# Reading a minibinder's interface with KVU_0418, one substitution at a time

The starting design was a 93-residue minibinder that sat against the nucleoid-associated protein KVU_0418, mainly through its third and fourth helices.

Target sequence: MFKGMGGLGDMAKMMKTAQDMQEKMQRLQEDLENTVVEGQSGAGLVRVSVTAKGEIRALSIDPSILVASEKEVVEDLILAAIRDGQSRAAERSAQETRRMADGLGLPPDFKLPF

Starting binder sequence: ESLLARLLRNGAAAEFSAEELVELIDELRREVRRSRLSSRDKEIFLRGLRREKRRAEAERRRGRRGGSDPAARARREVAMGIILIVMLALAAQ

Folding the sequences together gives this model.
């Protein structure tokens, strides 16, 4: 049973709040896809661009280290740069997610569905 | 004059005996350890330097009489690869 007229207005307000949250979550996902951080290794000799969603977008290797005899060293530097970039991307994703939750007034331990 | 100073002055043209390569590599290992490089970068560079130290020590045992042959020079040129990469990373600090 409905709770009279006050109950109907409360339902409309809850539906608008849910719709607003859904729109903000969609914008967060889009923002994360467009946010790029940089990982690096070898004091900047290898750099990697990674989105806050974890997608690797670019790899840059200083040409001075492209030495065939050091293939394994270069491969390890590339992996190190990727790990650094993924770590920074995860930190940025957590930061942006927390900022959205704070803007919605959600408690710190609220788990978002994405 | 230190081996690092000779390397800095002469670059890839610097020529080192197998004994000098062992000393240079040990000096670079000390510089890597005290640097601000990440722990992962240090692991990568120290592994490469240890590999080339072992090769230089083996060459020292083989080549005490024939140090100027083309194969020995080619092996020393290969050793310079990791040395130059490490020097570039240390200089970028």
């Amino acid at each position: 049973m409905f709770k009279g007229m006050g109950g109907l207005g409360d339902m409309a307000k809850m539906m608008k709040t849910a719709q607003d949250m859904q729109e903000k979550m969609q914008r967060l996902q889009e923002d994360l896809e467009n946010t790029v951080v940089e990982g690096q290794s070898g004091a900047g000799l290898v750099r990697v661009s990674v989105t806050a969603k974890g997608e690797i977008r670019a790899l840059s290797i200083d040409p001075s280290i492209l030495v065939a005899s050091e293939k394994e060293v270069v491969e390890d530097l590339i992996l190190a740069a990727i790990r650094d970039g993924q770590s920074r991307a995860a930190e940025r994703s957590a930061q942006e997610t927390r900022r959205m939750a704070d803007g919605l007034g959600l408690p710190p331990d609220f788990k978002l569905p994405f | 004059e230190s081996l690092l100073a000779r390397l800095l002055r002469n670059g890839a043209a610097a020529e080192f005996s197998a004994e000098e390569l062992v000393e240079l590599i040990d000096e670079l290992r000390r510089e890597v350890r005290r640097s601000r490089l990440s722990s992962r970068d240090k692991e990568i560079f120290l592994r490469g330097l240890r590999r080339e130290k072992r090769r230089a020590e083996a060459e020292r045992r083989r080549g005490r009489r024939g140090g100027s042959d083309p194969a020995a020079r080619a092996r020393r040129e290969v050793a310079m690869g990791i040395i130059l990469i490490v020097m570039l990373a240390l200089a970028a600090q």

All the structures are computed models, and every statement about binding is a prediction drawn from them, with nothing measured.

On the binder's third helix, Ile44 and Phe45 rested against a target helix, while Asp41 lay on the target's Ser41 and hydrogen-bonded to its Gly42 backbone. Binder Arg47 and Arg51 formed salt bridges with target Asp76 and Glu70, respectively.

On the fourth helix, binder Ile82 packed against target Val73 and made a backbone hydrogen bond to Glu70. Binder Ile85 met the target's Ile65 and Glu70, and binder Leu88 met its Leu45. Each mutant was compared with its parent, the best design up to that point.

## 1. Glutamate 52 to arginine

Let's begin on the binder's third helix, where Glu52 sat close to another negative charge, the target's Glu70. With arginine there, predicted binding was essentially unchanged.

Arg52 did form a salt bridge with Glu70, and binder Ile82 gained packing against that same residue. Exposed ion pairs compete with water, which may explain why so little came of it. The parent stayed.

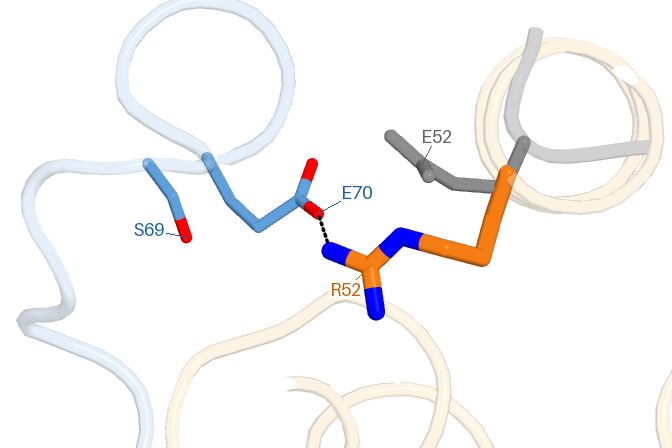
Glutamate 52 to arginine near target Ser69 and Glu70, with the old side chain gray, the new one orange and target residues blue. In every panel, a dashed line is a polar contact in that particular model; the text counts only contacts that most of the models share.

## 2. Alanine 92 to arginine

Near the end of the binder's fourth helix, Ala92 only grazed the target's Ala43. The predicted effect of arginine was neutral, and it was not kept.

The longer side chain lay against target Ala43 and Leu45 and reached Asp62 for a salt bridge. Perhaps the cost of pinning down a flexible residue offset those gains.

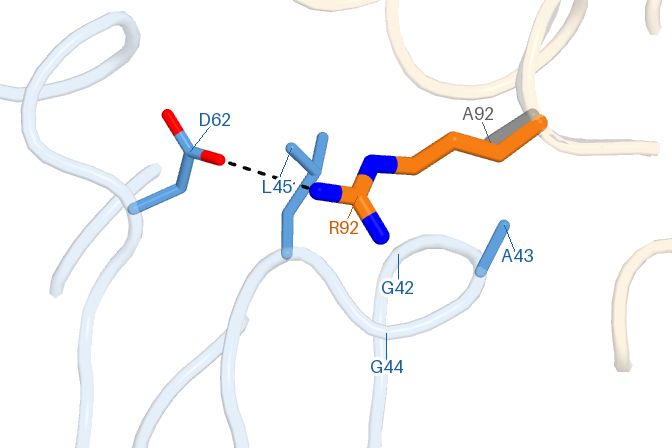
Alanine 92 to arginine, with target Gly42, Ala43, Gly44, Leu45 and Asp62.

## 3. Leucine 37 to aspartate

Leu37, in a binder loop, made only glancing contact with target Ala43. Aspartate was predicted to weaken binding greatly and was dropped.

The mutant could not be placed on the target with confidence. So slight a contact does not explain the loss, though the leucine may have helped shape the loop leading into the third helix.

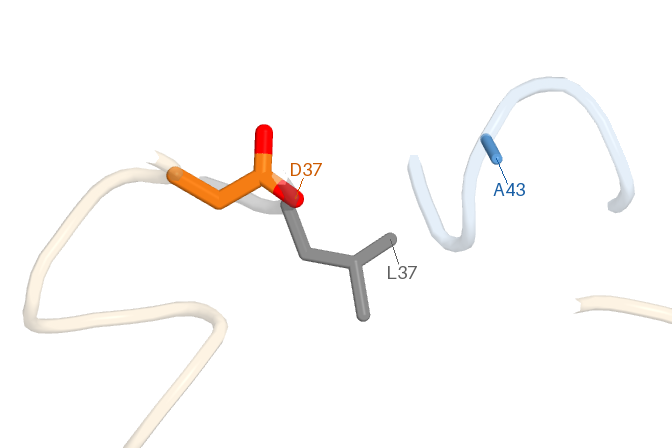
Leucine 37 to aspartate, overlaid on the parent's pose beside target Ala43.

## 4. Isoleucine 44 to arginine

Back on the third helix, binder Ile44 packed against Val73, Asp76 and Leu77 of the target. Arginine was expected to reduce affinity sharply, so isoleucine remained.

No reliable pose emerged. Although Asp76 offered an opposite charge, its neighbors were hydrophobic, and a long, charged side chain probably fitted poorly where a compact, oily one had been.

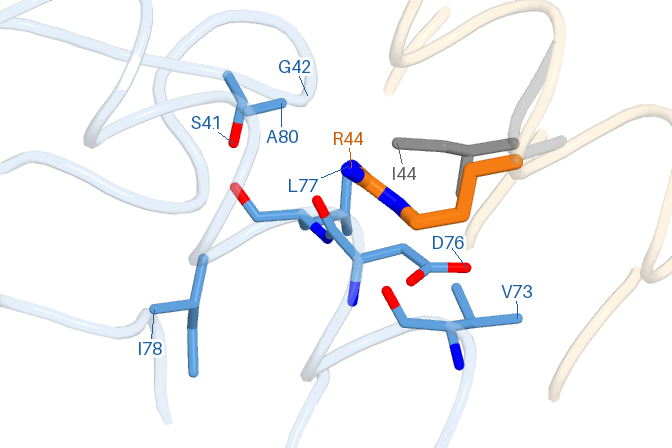
Isoleucine 44 to arginine, overlaid on the parent's pose, with target residues including Val73, Asp76 and Leu77.

## 5. Arginine 47 to lysine

One helical turn along, binder Arg47 held a salt bridge to target Asp76. Lysine left predicted binding about where it had been, and the parent was retained.

Lys47 kept the positive charge but hardly reached Asp76. This suggested that the bridge contributed little, or that a nearby positive charge was enough.

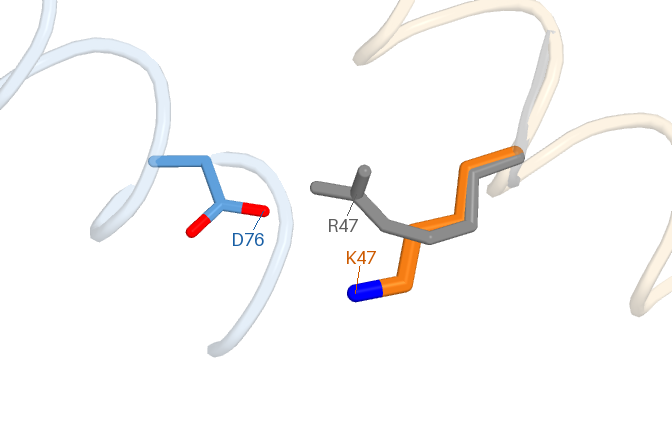
Arginine 47 to lysine, with target Asp76.

## 6. Phenylalanine 45 to leucine

The ring of binder Phe45 lay against target Gly42 and Leu77. With leucine, predicted binding was much weaker, and the substitution was discarded.

The new side chain lost both contacts and merely brushed target Val73. Binder Val78 and Ile82 gained packing on target Ser69 and Glu70, respectively, without making up the difference. Glycine has no side chain, so a broad, flat ring can lie close to its backbone, a fit that leucine probably could not reproduce.

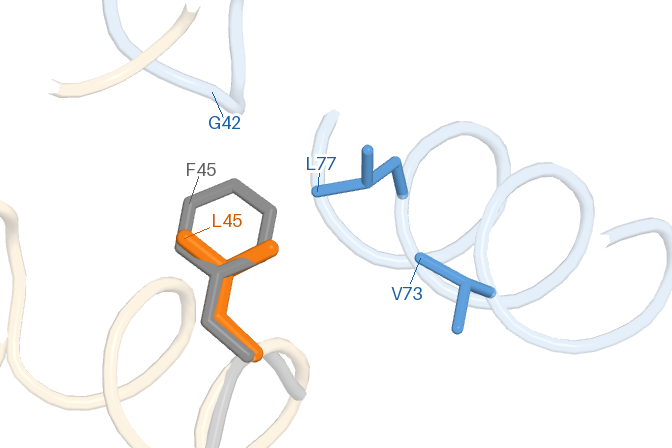
Phenylalanine 45 to leucine, with target Gly42, Val73 and Leu77.

## 7. Valine 78 to glutamate

On the binder's fourth helix, Val78 lightly touched the target loop carrying Ser69 and Glu70. Glutamate was expected to enhance affinity, and this mutant became the parent.

Glu78 packed against Ser69, with no new salt bridge. A polar side chain plausibly suited this polar loop better than valine did. Valine's branching also fits poorly in helices, so the binder's own structure may have benefited.

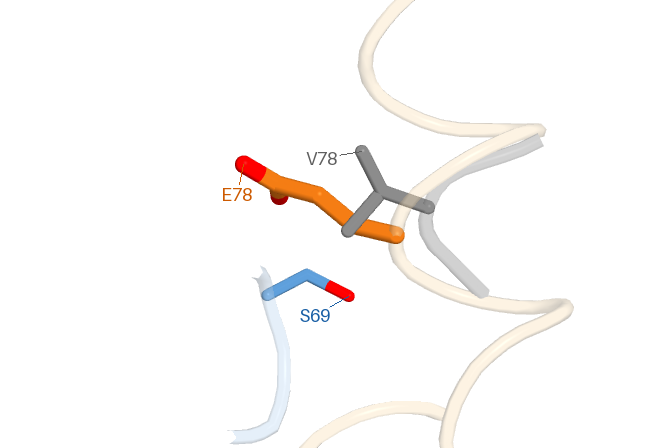
Valine 78 to glutamate, with target Ser69.

## 8. Leucine 37 to tyrosine

Now consider an aromatic ring in place of binder Leu37, the loop residue that skimmed target Ala43. The predicted effect was strongly negative, and leucine stayed.

Again the model offered no trustworthy pose. Both a small acid and a large aromatic had now fared badly here, which hinted at a structural need for leucine that its target contact did not reveal.

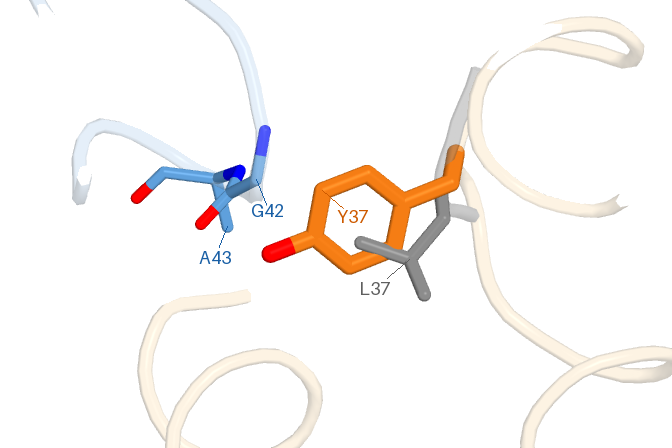
Leucine 37 to tyrosine, overlaid on the parent's pose beside target Gly42 and Ala43.

## 9. Arginine 51 to leucine

Arg51, on the binder's third helix, was paired with target Glu70 in a salt bridge. Leucine was predicted to weaken binding substantially and was not carried forward.

Leu51 made no lasting contact with the target, although binder Ile82 gained packing on Glu70. The likely problem was that Glu70 lost its positive partner while the binder's acidic Glu52 remained close by.

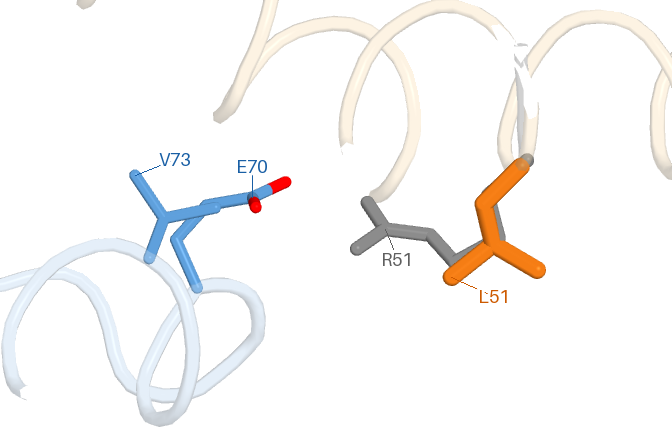
Arginine 51 to leucine, with target Glu70 and Val73.

## 10. Phenylalanine 45 to valine

Here valine replaced the binder ring that covered target Gly42 and Leu77. Predicted binding was far weaker, and Phe45 was kept.

The mutant's position on the target was uncertain, so its contacts could not be read. Together with the leucine result, this suggested that the site needed the ring's size and shape as well as its hydrophobicity.

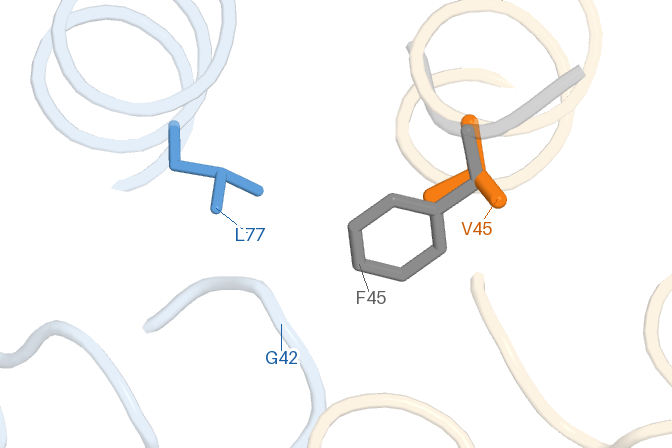
Phenylalanine 45 to valine, overlaid on the parent's pose, with target Gly42 and Leu77.

## 11. Leucine 84 to arginine

Leu84 sat on the binder's fourth helix without any steady contact with the target. With arginine, predicted binding was stronger, and the new parent carried both Glu78 and Arg84.

Arg84 made no steady contact either, but binder Ala89 now packed against target Gly42. The effect was presumably indirect, perhaps a small shift in how the helix sat, and the contacts left the cause unsettled.

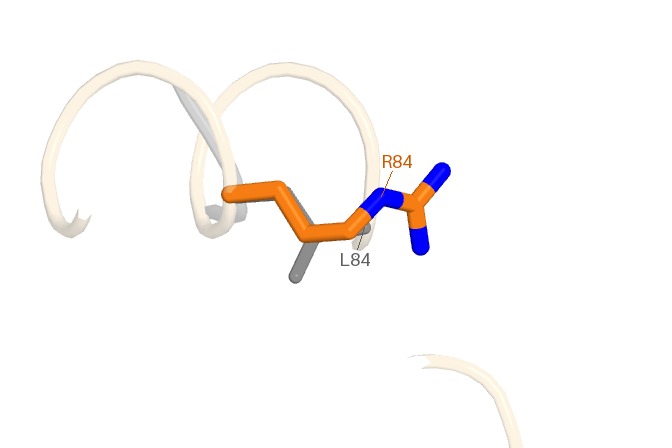
Leucine 84 to arginine, with no target residue near enough to be drawn.

## 12. Glycine 81 to histidine

On the same helix, binder Gly81 just touched target Ser69 and Glu70. Histidine made no appreciable difference to expected affinity, so the parent stood.

His81 packed against target Val67, but the backbone hydrogen bond between binder Ile82 and target Glu70 disappeared. The gain and the loss may have cancelled.

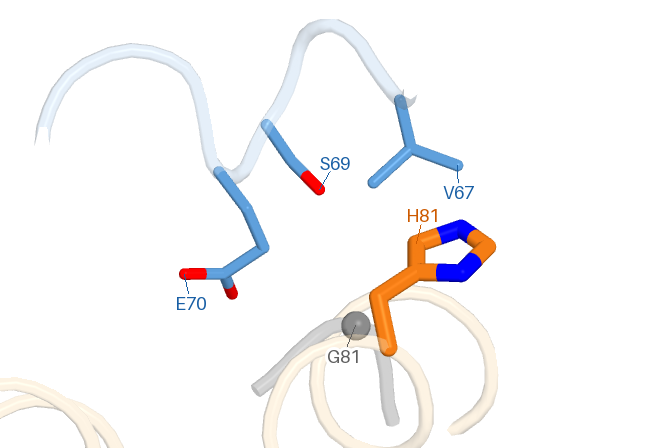
Glycine 81 to histidine, with target Val67, Ser69 and Glu70.

## 13. Phenylalanine 45 to tyrosine

This substitution added a hydroxyl to the binder ring lying on target Gly42 and Leu77. The predicted effect was negative, though milder than with leucine or valine, and phenylalanine remained.

Tyr45 preserved both contacts and added a hydrogen bond to the Gly42 backbone, while binder Ala89 lost its packing on Gly42. The ring probably saved much of the fit, but making room for the hydroxyl and stripping away its water may have cost more than the bond returned.

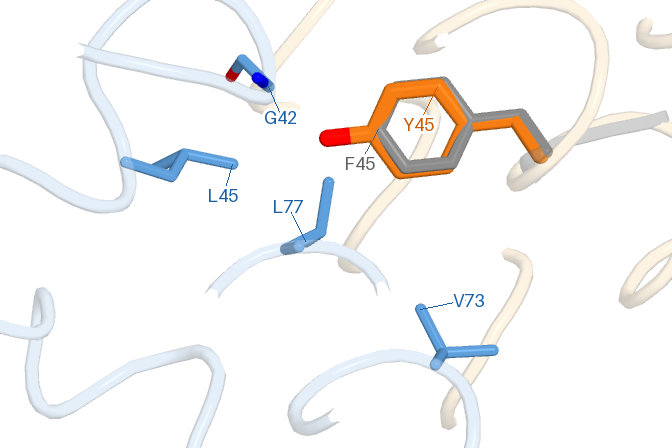
Phenylalanine 45 to tyrosine, with the target's Gly42, Leu45, Val73 and Leu77.

## 14. Glutamate 78 to asparagine

In the parent, binder Glu78 rested against target Ser69. Predicted binding with asparagine was much the same, and glutamate stayed.

Asn78 only skimmed Ser69 and Glu70, as the original valine had. Neither the negative charge nor close packing on Ser69 therefore seemed essential, and polarity may have been the more useful property.

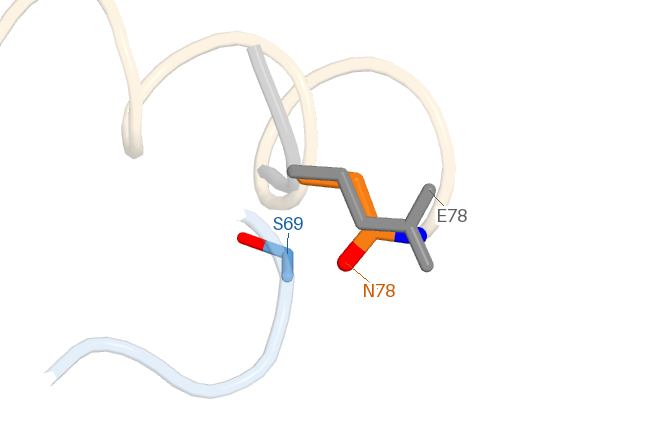
Glutamate 78 to asparagine, with target Ser69.

## 15. Leucine 88 to methionine

Farther along the fourth helix, binder Leu88 packed against Leu45 on a target strand. Methionine was predicted neither to strengthen nor to weaken binding noticeably, and it was not adopted.

Met88 settled against target Ser64 instead, and binder Phe45 lost its packing on target Gly42. This part of the interface apparently tolerated another hydrophobic side chain of similar size.

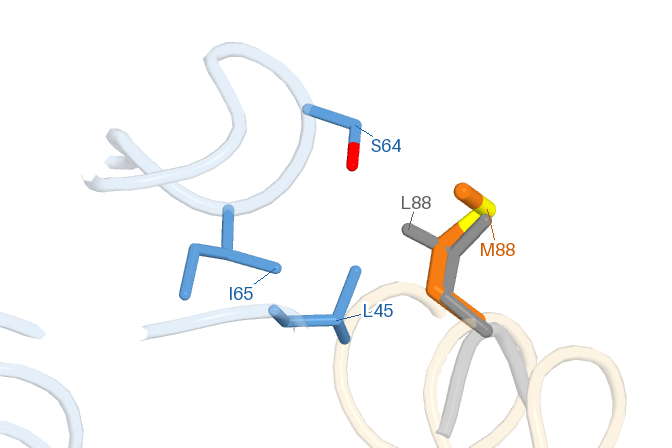
Leucine 88 to methionine, with target Leu45, Ser64 and Ile65.

## 16. Arginine 40 to lysine

On the binder's third helix, Arg40 sat near another positive charge, the target's Arg83. Expected affinity held steady with lysine, leaving the parent in place.

Lys40 was also close to Arg83. Because the charge was conserved, this mutant could not show whether relieving the repulsion would help.

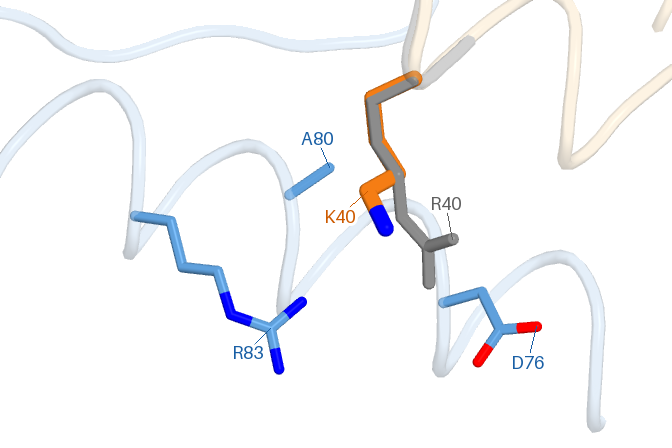
Arginine 40 to lysine, with target Asp76, Ala80 and Arg83.

## What this target wants from a binder

The best design combined valine 78 to glutamate with leucine 84 to arginine. Its predicted binding was stronger than the starting design's, and its interface was modelled with confidence.

Final binder sequence: ESLLARLLRNGAAAEFSAEELVELIDELRREVRRSRLSSRDKEIFLRGLRREKRRAEAERRRGRRGGSDPAARARREEAMGIIRIVMLALAAQ

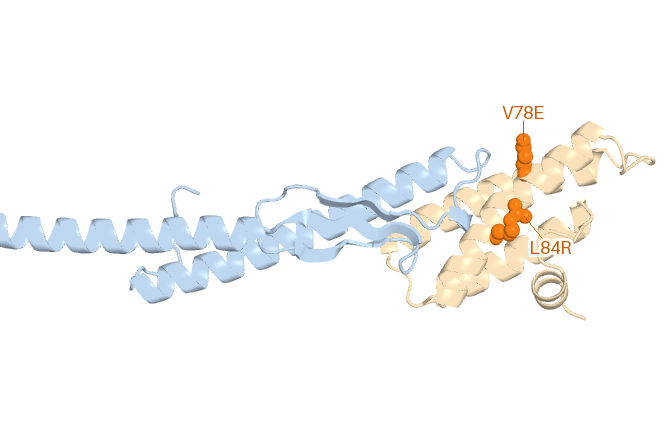
The final complex, with the target pale blue, the binder pale orange and the side chains that differ from the start as orange spheres.

The predictions favored a hydrophobic center on the binder's third helix, with Ile44 against target Val73 and Leu77, and Phe45 across target Gly42 and Leu77. They also favored binder Arg51 as a partner for target Glu70, and Leu37 in the binder's loop. Binder Asp41, Ile82 and Ile85 contributed contacts but were never varied.

On the binder's fourth helix, the models preferred a polar residue at 78, beside target Ser69, and arginine over leucine at 84, away from the target. Position 88 accepted leucine or methionine, while positions 40 and 47 accepted arginine or lysine.

The predictions argued against arginine at binder position 44, a smaller side chain or added hydroxyl at 45, leucine at 51, and aspartate or tyrosine at 37. Extra salt bridges from 52 and 92 brought no clear predicted gain, so a new contact was not in itself a sign of a better design.